User: The target is the ABM domain-containing protein from unclassified Curtobacterium, and its sequence is MTELIVVVATLRPKQGSAEALSALVEQYVPVGQQDEGNLRYALHEAGEGILVMLEQWRDQQALEAHGANPAFTEFSTAAKDLLDGPLEVKVLRPRPLGDTAKGAL
The starting binder, a 69-residue minibinder, is KVFFSLIPTKEERKEIREIMEILAELYKELLKELGSEEKALKLTLEFAKENYGEQIKLQFRFNFHFFVN

Modelled complex:
């Protein structure tokens, strides 16, 4: 059974590092979008330099492969010194309701 | 099992960081004992899921290189 996975990943920059973090994430976005099973990889601003990635993956196996990809490892290693703490990753299972176009991602 | 908010508080972030450090130390001990990164990671993730839940397992997986040098 294939179950779509939604991810909310929050990146909090160290004081003074917001622009550098943003630049690094912007460079990574198209790379992450090429991972097998990625259906959405959309960067958002949450204010005060905080970035939020809204993601959709075909299944949990695709999401886990993304985390194991050397490109992600390179990104996360480079981001480590710019972040005020680890990536904050929340994995969600959709509960579609109502109008299909409006109630699911 | 550990639950945390979508937007965690400062206290929740501290607790989660402490758990990540525990998992990183477990991984290092398992690597030393087993001599296999693949086995050590697999067992650490299983421990994380069983003791803290799926969210914590995935949190550790995506921050592995942040906590394990």
Every structure here, and every effect on binding, is best read as a reasonable estimate from a structure prediction model; nothing was measured in a laboratory. The first design makes two edits to the binder: asparagine in place of Phe4, in a loop, and tryptophan in place of Phe62, in the third helix. How does it fare?

Expert: It is a predicted loss. In the baseline, the binder's Phe4 lies against the target's Lys90 and hydrogen-bonds to it through its backbone, while Phe62 fills a pocket formed by the target's Leu63, His66, Gly67, Phe72 and Val89. With both edits in place, the model no longer settles on a reliable position for the binder, so there are no new contacts to interpret. Nor can the loss be assigned to one edit. The baseline keeps both phenylalanines.

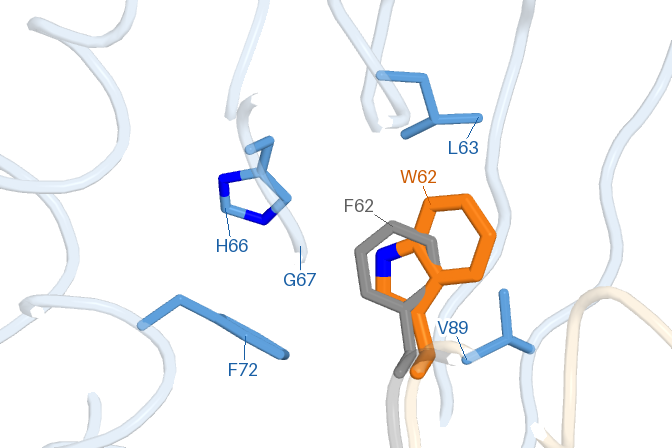
Tryptophan (orange) in place of the binder's Phe62 (gray), with the target's Leu63, His66, Gly67, Phe72 and Val89 in blue. Only one of the repeated predictions is pictured each time, with dashes for its possible hydrogen bonds; some don't hold up in repeat predictions, and the text doesn't count them.

User: The next design changes the same loop a little further along, with valine in place of Leu6. What does that do?

Expert: This edit is predicted to be beneficial. Leu6 touches the target's Val8 and Lys90; Val6 keeps only Val8. Nearby, the binder's Pro8 gains a contact with the target's Glu88. Fewer contacts at the edited position don't obviously explain a gain, but the smaller nonpolar side chain may simply suit this spot better. Val6 joins the baseline.

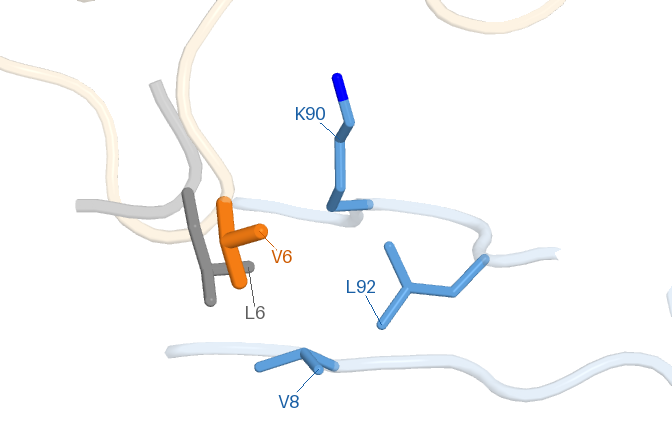
Valine in place of the binder's Leu6, shown with the target's Val8, Lys90 and Leu92.

User: Now back to the third helix, with histidine in place of Phe62 as the only edit. Does the pocket accept it?

Expert: Not well: the model gives a predicted loss. His62 still reaches the target's Leu63, Phe72 and Val89, but the contacts with His66 and Gly67 disappear. Histidine is aromatic, like phenylalanine, but more polar, which probably makes it a poorer match for the nonpolar residues here. Phe62 stays.

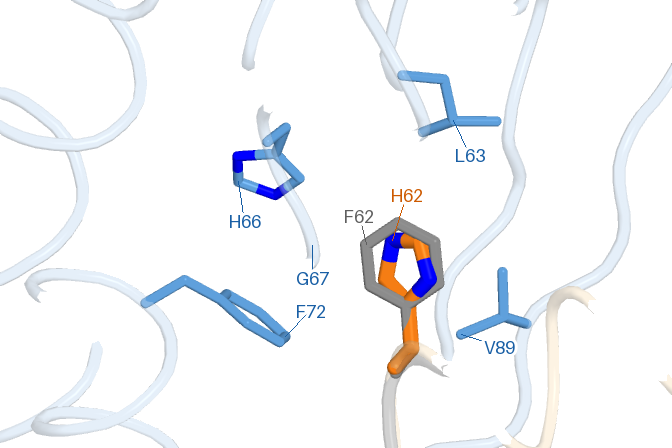
Histidine in place of the binder's Phe62, beside the target's Leu63, His66, Gly67, Phe72 and Val89.

User: The next design makes two edits in the third helix: methionine in place of Arg61 and isoleucine in place of Phe66. What is the result?

Expert: A predicted gain for the pair. Arg61 rests against the target's Ala68, whereas Met61 moves to Glu64. Phe66 touches Lys80, Gly85 and Pro86 and makes a backbone hydrogen bond to Lys80. Ile66 gives up that bond, keeps Lys80 and adds Ser76 and Leu87. The nonpolar match between Ile66 and Leu87 may help, but the contacts can't show how much either edit contributes. Both enter the baseline, alongside Val6.

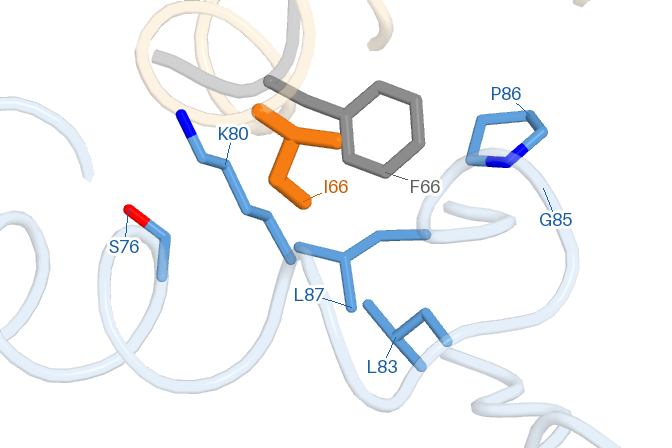
Isoleucine in place of the binder's Phe66, near the target's Ser76, Lys80, Leu83, Gly85, Pro86 and Leu87.

User: Phe64 sits between those two positions in the helix. What if proline takes its place?

Expert: The edit is predicted to be strongly deleterious. Phe64 has no lasting contact with the target, and Pro64 actually gains some, with Phe72, Thr73 and Ser76. Its neighbors shift, though: the binder's Leu58 loses the target's Glu64, Ile66 loses Ser76, and His65 trades Thr73 for Ser76 and Lys80. Proline tends to disrupt helices, so the likely problem is the helix itself rather than the new contacts. Phe64 remains.

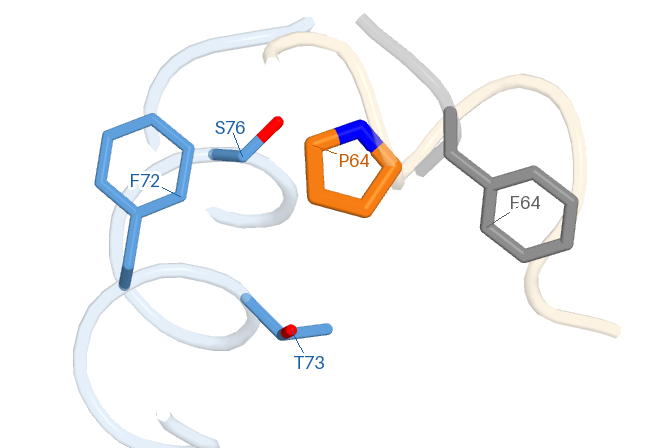
Proline in place of the binder's Phe64, with the target's Phe72, Thr73 and Ser76.

User: Another double edit follows: isoleucine in place of Val6 in the loop, and valine in place of Gln55 in the third helix. Better or worse than the baseline?

Expert: Worse, with a predicted loss. Ile6 keeps the target's Val8 and adds a backbone hydrogen bond to Lys90, but Phe4 loses its own bond to that lysine. Gln55 touches Lys90 and Val91, and its side chain hydrogen-bonds to the backbone of Val91; Val55 retains only the contact with Val91. Valine's side chain cannot form hydrogen bonds, a plausible cost, although the two edits aren't separated. Elsewhere, Leu58 leaves Val91 and Phe62 leaves Val89. The baseline is unchanged.

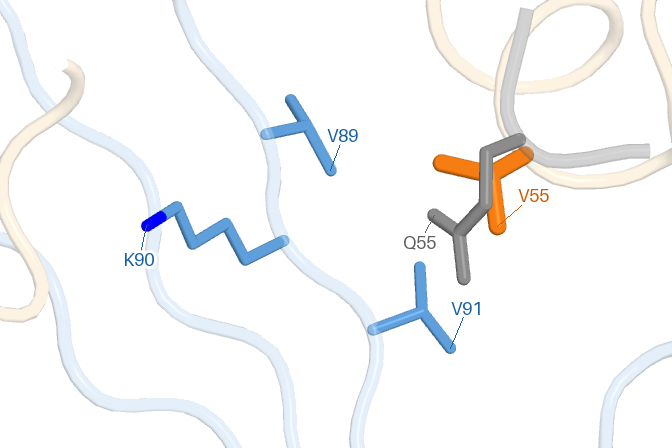
Valine in place of the binder's Gln55, facing the target's Val89, Lys90 and Val91.

User: Next come valine in place of Lys57 and methionine in place of Ile66, both in the third helix. How does this pair do?

Expert: The model predicts a loss. Lys57 forms a salt bridge with the target's Glu64, and uncharged Val57 leaves that partner without replacing the contact. Leu58 also moves off Glu64. Met66, by contrast, keeps the target's Ser76, Lys80 and Leu87 and adds Leu83. The visible cost is therefore the missing charge pair, but since the edits came together, that remains a suspicion. Lys57 and Ile66 stay.

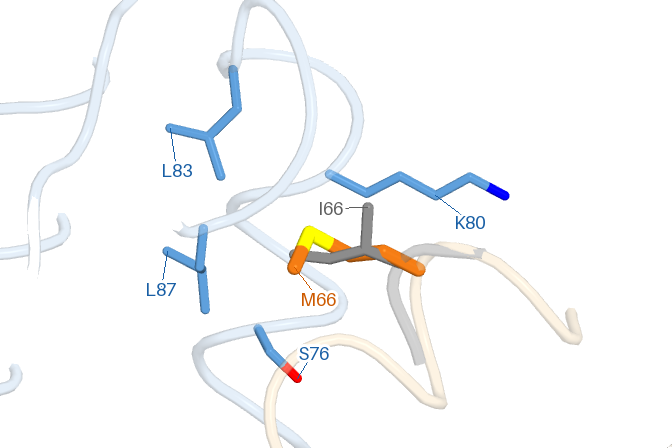
Methionine in place of the binder's Ile66, with the target's Ser76, Lys80, Leu83 and Leu87.

User: What about the first helix? This design has alanine in place of Arg17.

Expert: Here the edit is predicted to be neutral. Arg17 makes only slight contact with the target's Pro86, and the much smaller Ala17 rests against the same proline. Little was at stake at this position, which probably explains why losing a large, charged side chain changes so little. The baseline keeps Arg17.

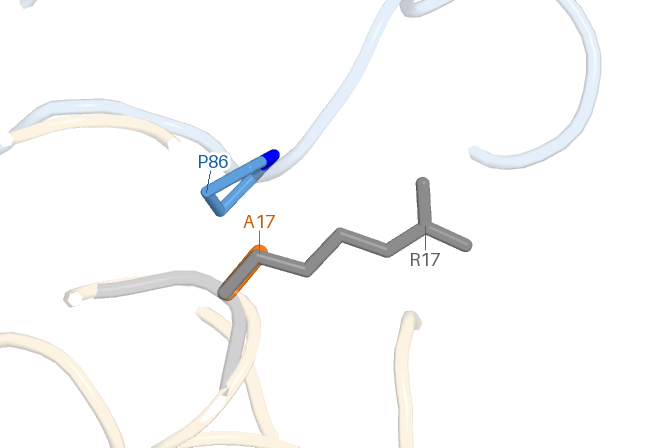
Alanine in place of the binder's Arg17, next to the target's Pro86.

User: Returning to the third helix, the following design puts threonine in place of Asn63. Is such a modest change tolerated?

Expert: No, it brings a large predicted loss. Asn63 lies against the target's Pro86 and Leu87, and its side chain hydrogen-bonds to the backbone of Leu87. Thr63 keeps both neighbors but not the bond. Ile66 also loses its contacts with Ser76 and Leu87. Threonine is polar too, yet it doesn't form the bond in this model, and that is the likeliest reason for the drop. Asn63 is retained.

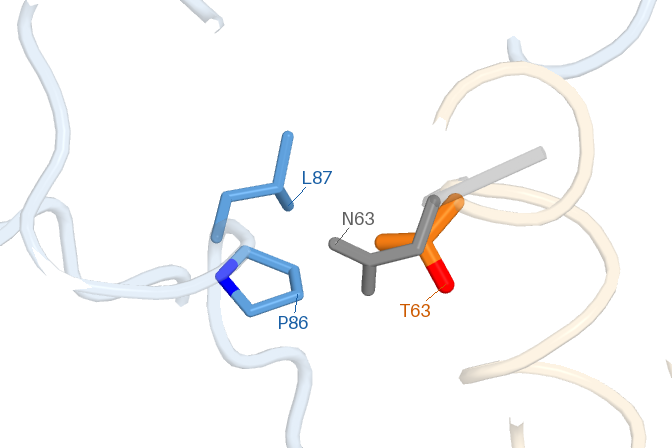
Threonine in place of the binder's Asn63, beside the target's Pro86 and Leu87.

User: Position 62 comes up again, this time with isoleucine in place of Phe62. Does a nonpolar side chain do the job?

Expert: Being nonpolar isn't enough here: this is a predicted loss. Ile62 keeps the target's Phe72 and Val89 and picks up Leu87, but gives up Leu63, His66 and Gly67. Leu58 gains a contact with the target's Gln60, which doesn't make up the difference. Isoleucine's shape may suit the pocket poorly, though the contacts don't settle the matter. Phe62 stays in the baseline.

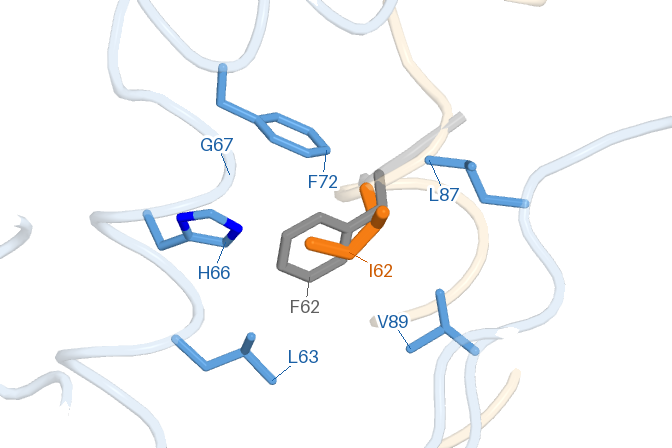
Isoleucine in place of the binder's Phe62, with the target's Leu63, His66, Gly67, Phe72, Leu87 and Val89.

User: And Asn63 with leucine in its place?

Expert: That is predicted to be highly deleterious. The model can't place the binder with any confidence, so the new contacts are unknown. What the baseline stands to lose is clear: the side-chain hydrogen bond from Asn63 to the backbone of the target's Leu87. Leucine is close to asparagine in size but cannot make such a bond, which probably matters here. Asn63 stays.

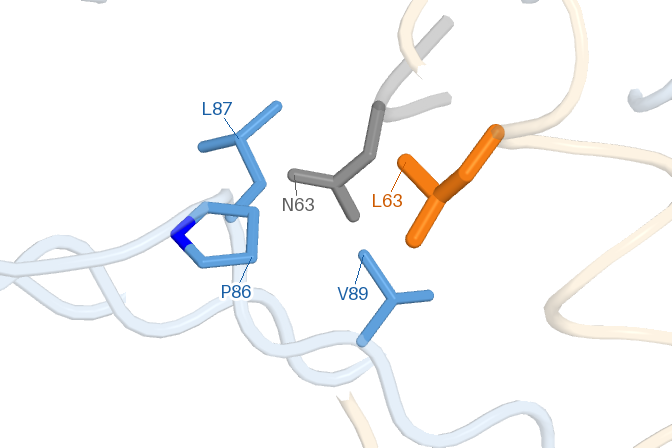
Leucine in place of the binder's Asn63, near the target's Pro86, Leu87 and Val89.

User: The next edit is in the first helix: asparagine in place of Arg13. That arginine sits close to the target's Arg12, so does removing it help?

Expert: It doesn't; the result is a predicted loss. Arg13 does face a like charge in Arg12, but it also lies against the target's Glu88. Asn13 hydrogen-bonds to Glu88 and to the backbone of Asp84, which looks favorable. Meanwhile, Gln55 loses Lys90, and Gln59 loses its bond to the backbone of Leu87. Removing a positive charge beside Glu88 may be part of the cost, but the contacts give no clear explanation. Arg13 remains.

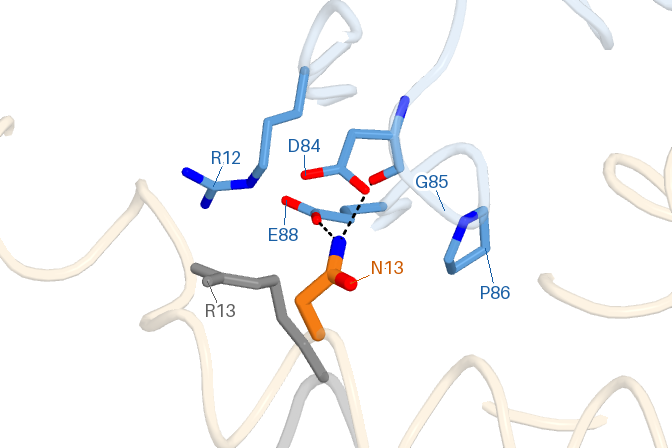
Asparagine in place of the binder's Arg13, with the target's Arg12, Asp84, Gly85, Pro86 and Glu88.

User: In the loop, the following design has alanine in place of Val6. Can that side chain shrink further?

Expert: It can't without a large predicted loss. Val6 sits against the target's Val8, while Ala6 makes only faint contact with Val8 and Lys90. The surroundings loosen too: Phe4 loses both its backbone hydrogen bond and its packing with Lys90, and Gln55 also leaves that lysine. Alanine is probably too small to fill the space. The baseline holds on to Val6.

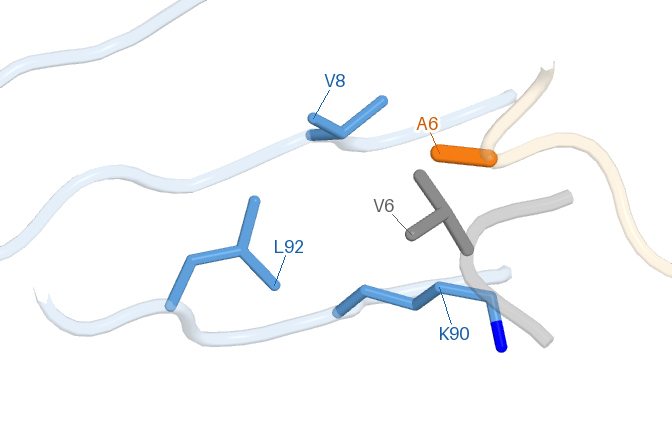
Alanine in place of the binder's Val6, with the target's Val8, Lys90 and Leu92.

User: Gln59, in the third helix, hydrogen-bonds to the target. What happens with methionine in place of Gln59?

Expert: A predicted gain, even though those bonds are lost. The side chain of Gln59 hydrogen-bonds to the backbone of the target's Leu87 and Val89. Met59 instead rests against Glu88 and Val89, and Leu58 gains Gln60. Methionine's long nonpolar side chain probably suits Val89 well enough to outweigh the lost bonds. Met59 joins Val6, Met61 and Ile66 in the baseline.

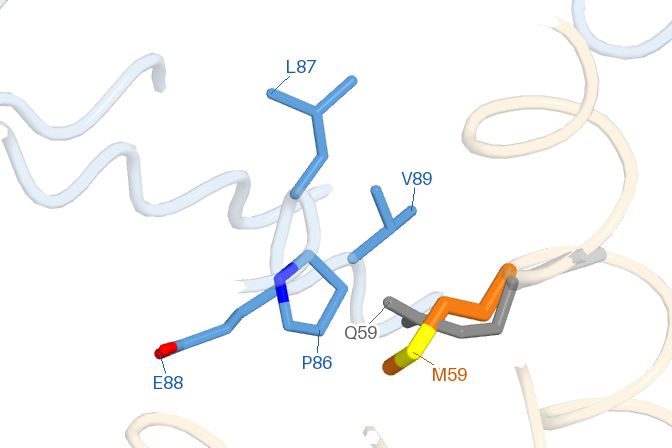
Methionine in place of the binder's Gln59, beside the target's Pro86, Leu87, Glu88 and Val89.

User: With that baseline, the pocket is tested with leucine in place of Phe62. How does leucine compare?

Expert: It is predicted to be neutral. Leu62 retains the target's Phe72 and Val89 but loses Leu63, His66 and Gly67. Leucine is nonpolar and flexible, which may let it hold the core of the pocket despite touching less of it. With no predicted advantage, the edit isn't adopted, and Phe62 stays.

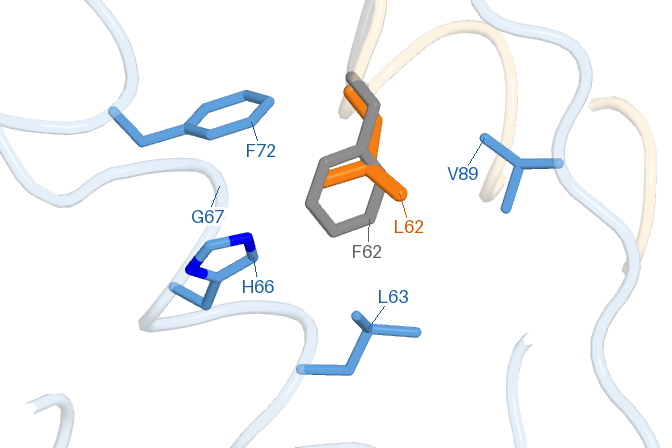
Leucine in place of the binder's Phe62, with the target's Leu63, His66, Gly67, Phe72 and Val89.

User: Pro8, in the loop, touches the target's Glu88. Would lysine in place of Pro8 make use of that negative charge?

Expert: The model predicts a large loss instead. Lys8 still lies against Glu88, but it also brings a positive charge close to the target's Lys90. Phe4 loses its backbone hydrogen bond to Lys90, Gln55 loses contact with the same residue, and Met59 moves off Glu88. Repulsion between the two lysines is a likely reason. Pro8 stays.

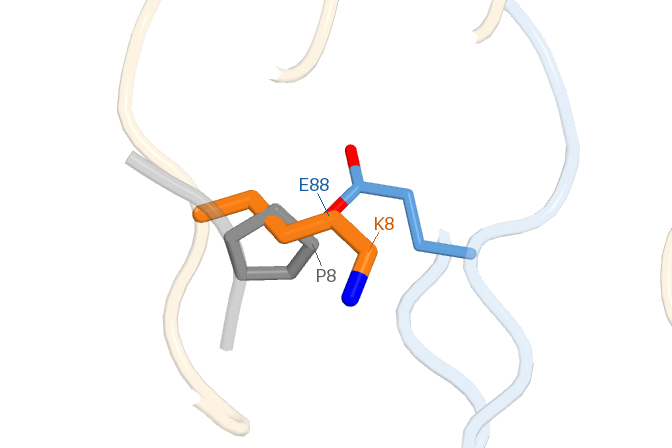
Lysine in place of the binder's Pro8, next to the target's Glu88.

User: At the binder's C-terminal end, this design has methionine in place of Asn69. Does it matter?

Expert: Hardly: the predicted effect is neutral. Asn69 only grazes the target's Lys80 in the baseline, and Met69 makes a backbone hydrogen bond to it. That bond comes from the backbone rather than the new side chain, and it brings no predicted benefit. Asn69 is kept.

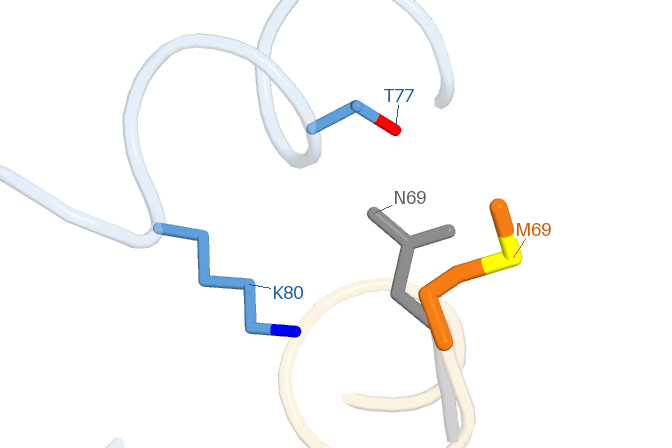
Methionine in place of the binder's Asn69, with the target's Thr77 and Lys80.

User: Which sequence stands as the overall best?

Expert: The one carrying Val6, Met59, Met61 and Ile66, with a large predicted gain over the starting binder: KVFFSVIPTKEERKEIREIMEILAELYKELLKELGSEEKALKLTLEFAKENYGEQIKLMFMFNFHIFVN

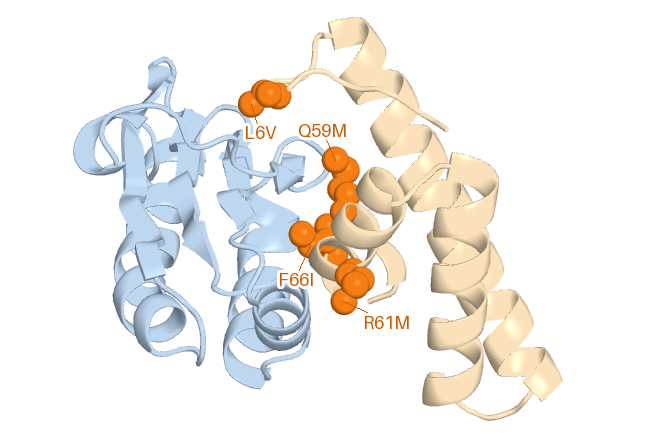
The whole final complex, with the target in pale blue, the binder in pale orange and the side chains that differ from the start as orange spheres.

User: So what does this target want from a binder?

Expert: The predictions favor a third helix that offers mostly nonpolar side chains, with polar groups at a few chosen points. Position 62 faces the pocket of Leu63, His66, Gly67, Phe72 and Val89. Phenylalanine suits it and leucine is tolerated, while histidine and isoleucine cost binding; tryptophan was never tested alone. At 63, the predictions strongly favor asparagine, whose side chain bonds to the backbone of Leu87. At 59, methionine against Glu88 and Val89 is favored over glutamine.

Other positions carry more doubt. Gln55 and Lys57, which meet Val91 and Glu64, look worth keeping, but each was changed only alongside another edit. Met61 and Ile66 help as a pair, with their shares unknown. Proline at 64 is best avoided, probably because it disturbs the helix.

In the loop, position 6 favors valine against Val8: alanine is much worse and leucine somewhat worse, while isoleucine was tried only with a second edit. Pro8 is strongly favored over lysine, a warning against adding positive charge near Lys90. In the first helix, Arg13 is worth keeping despite its closeness to Arg12. Positions 17 and 69 appear tolerant, so they offer room for change but, on these predictions, little to gain.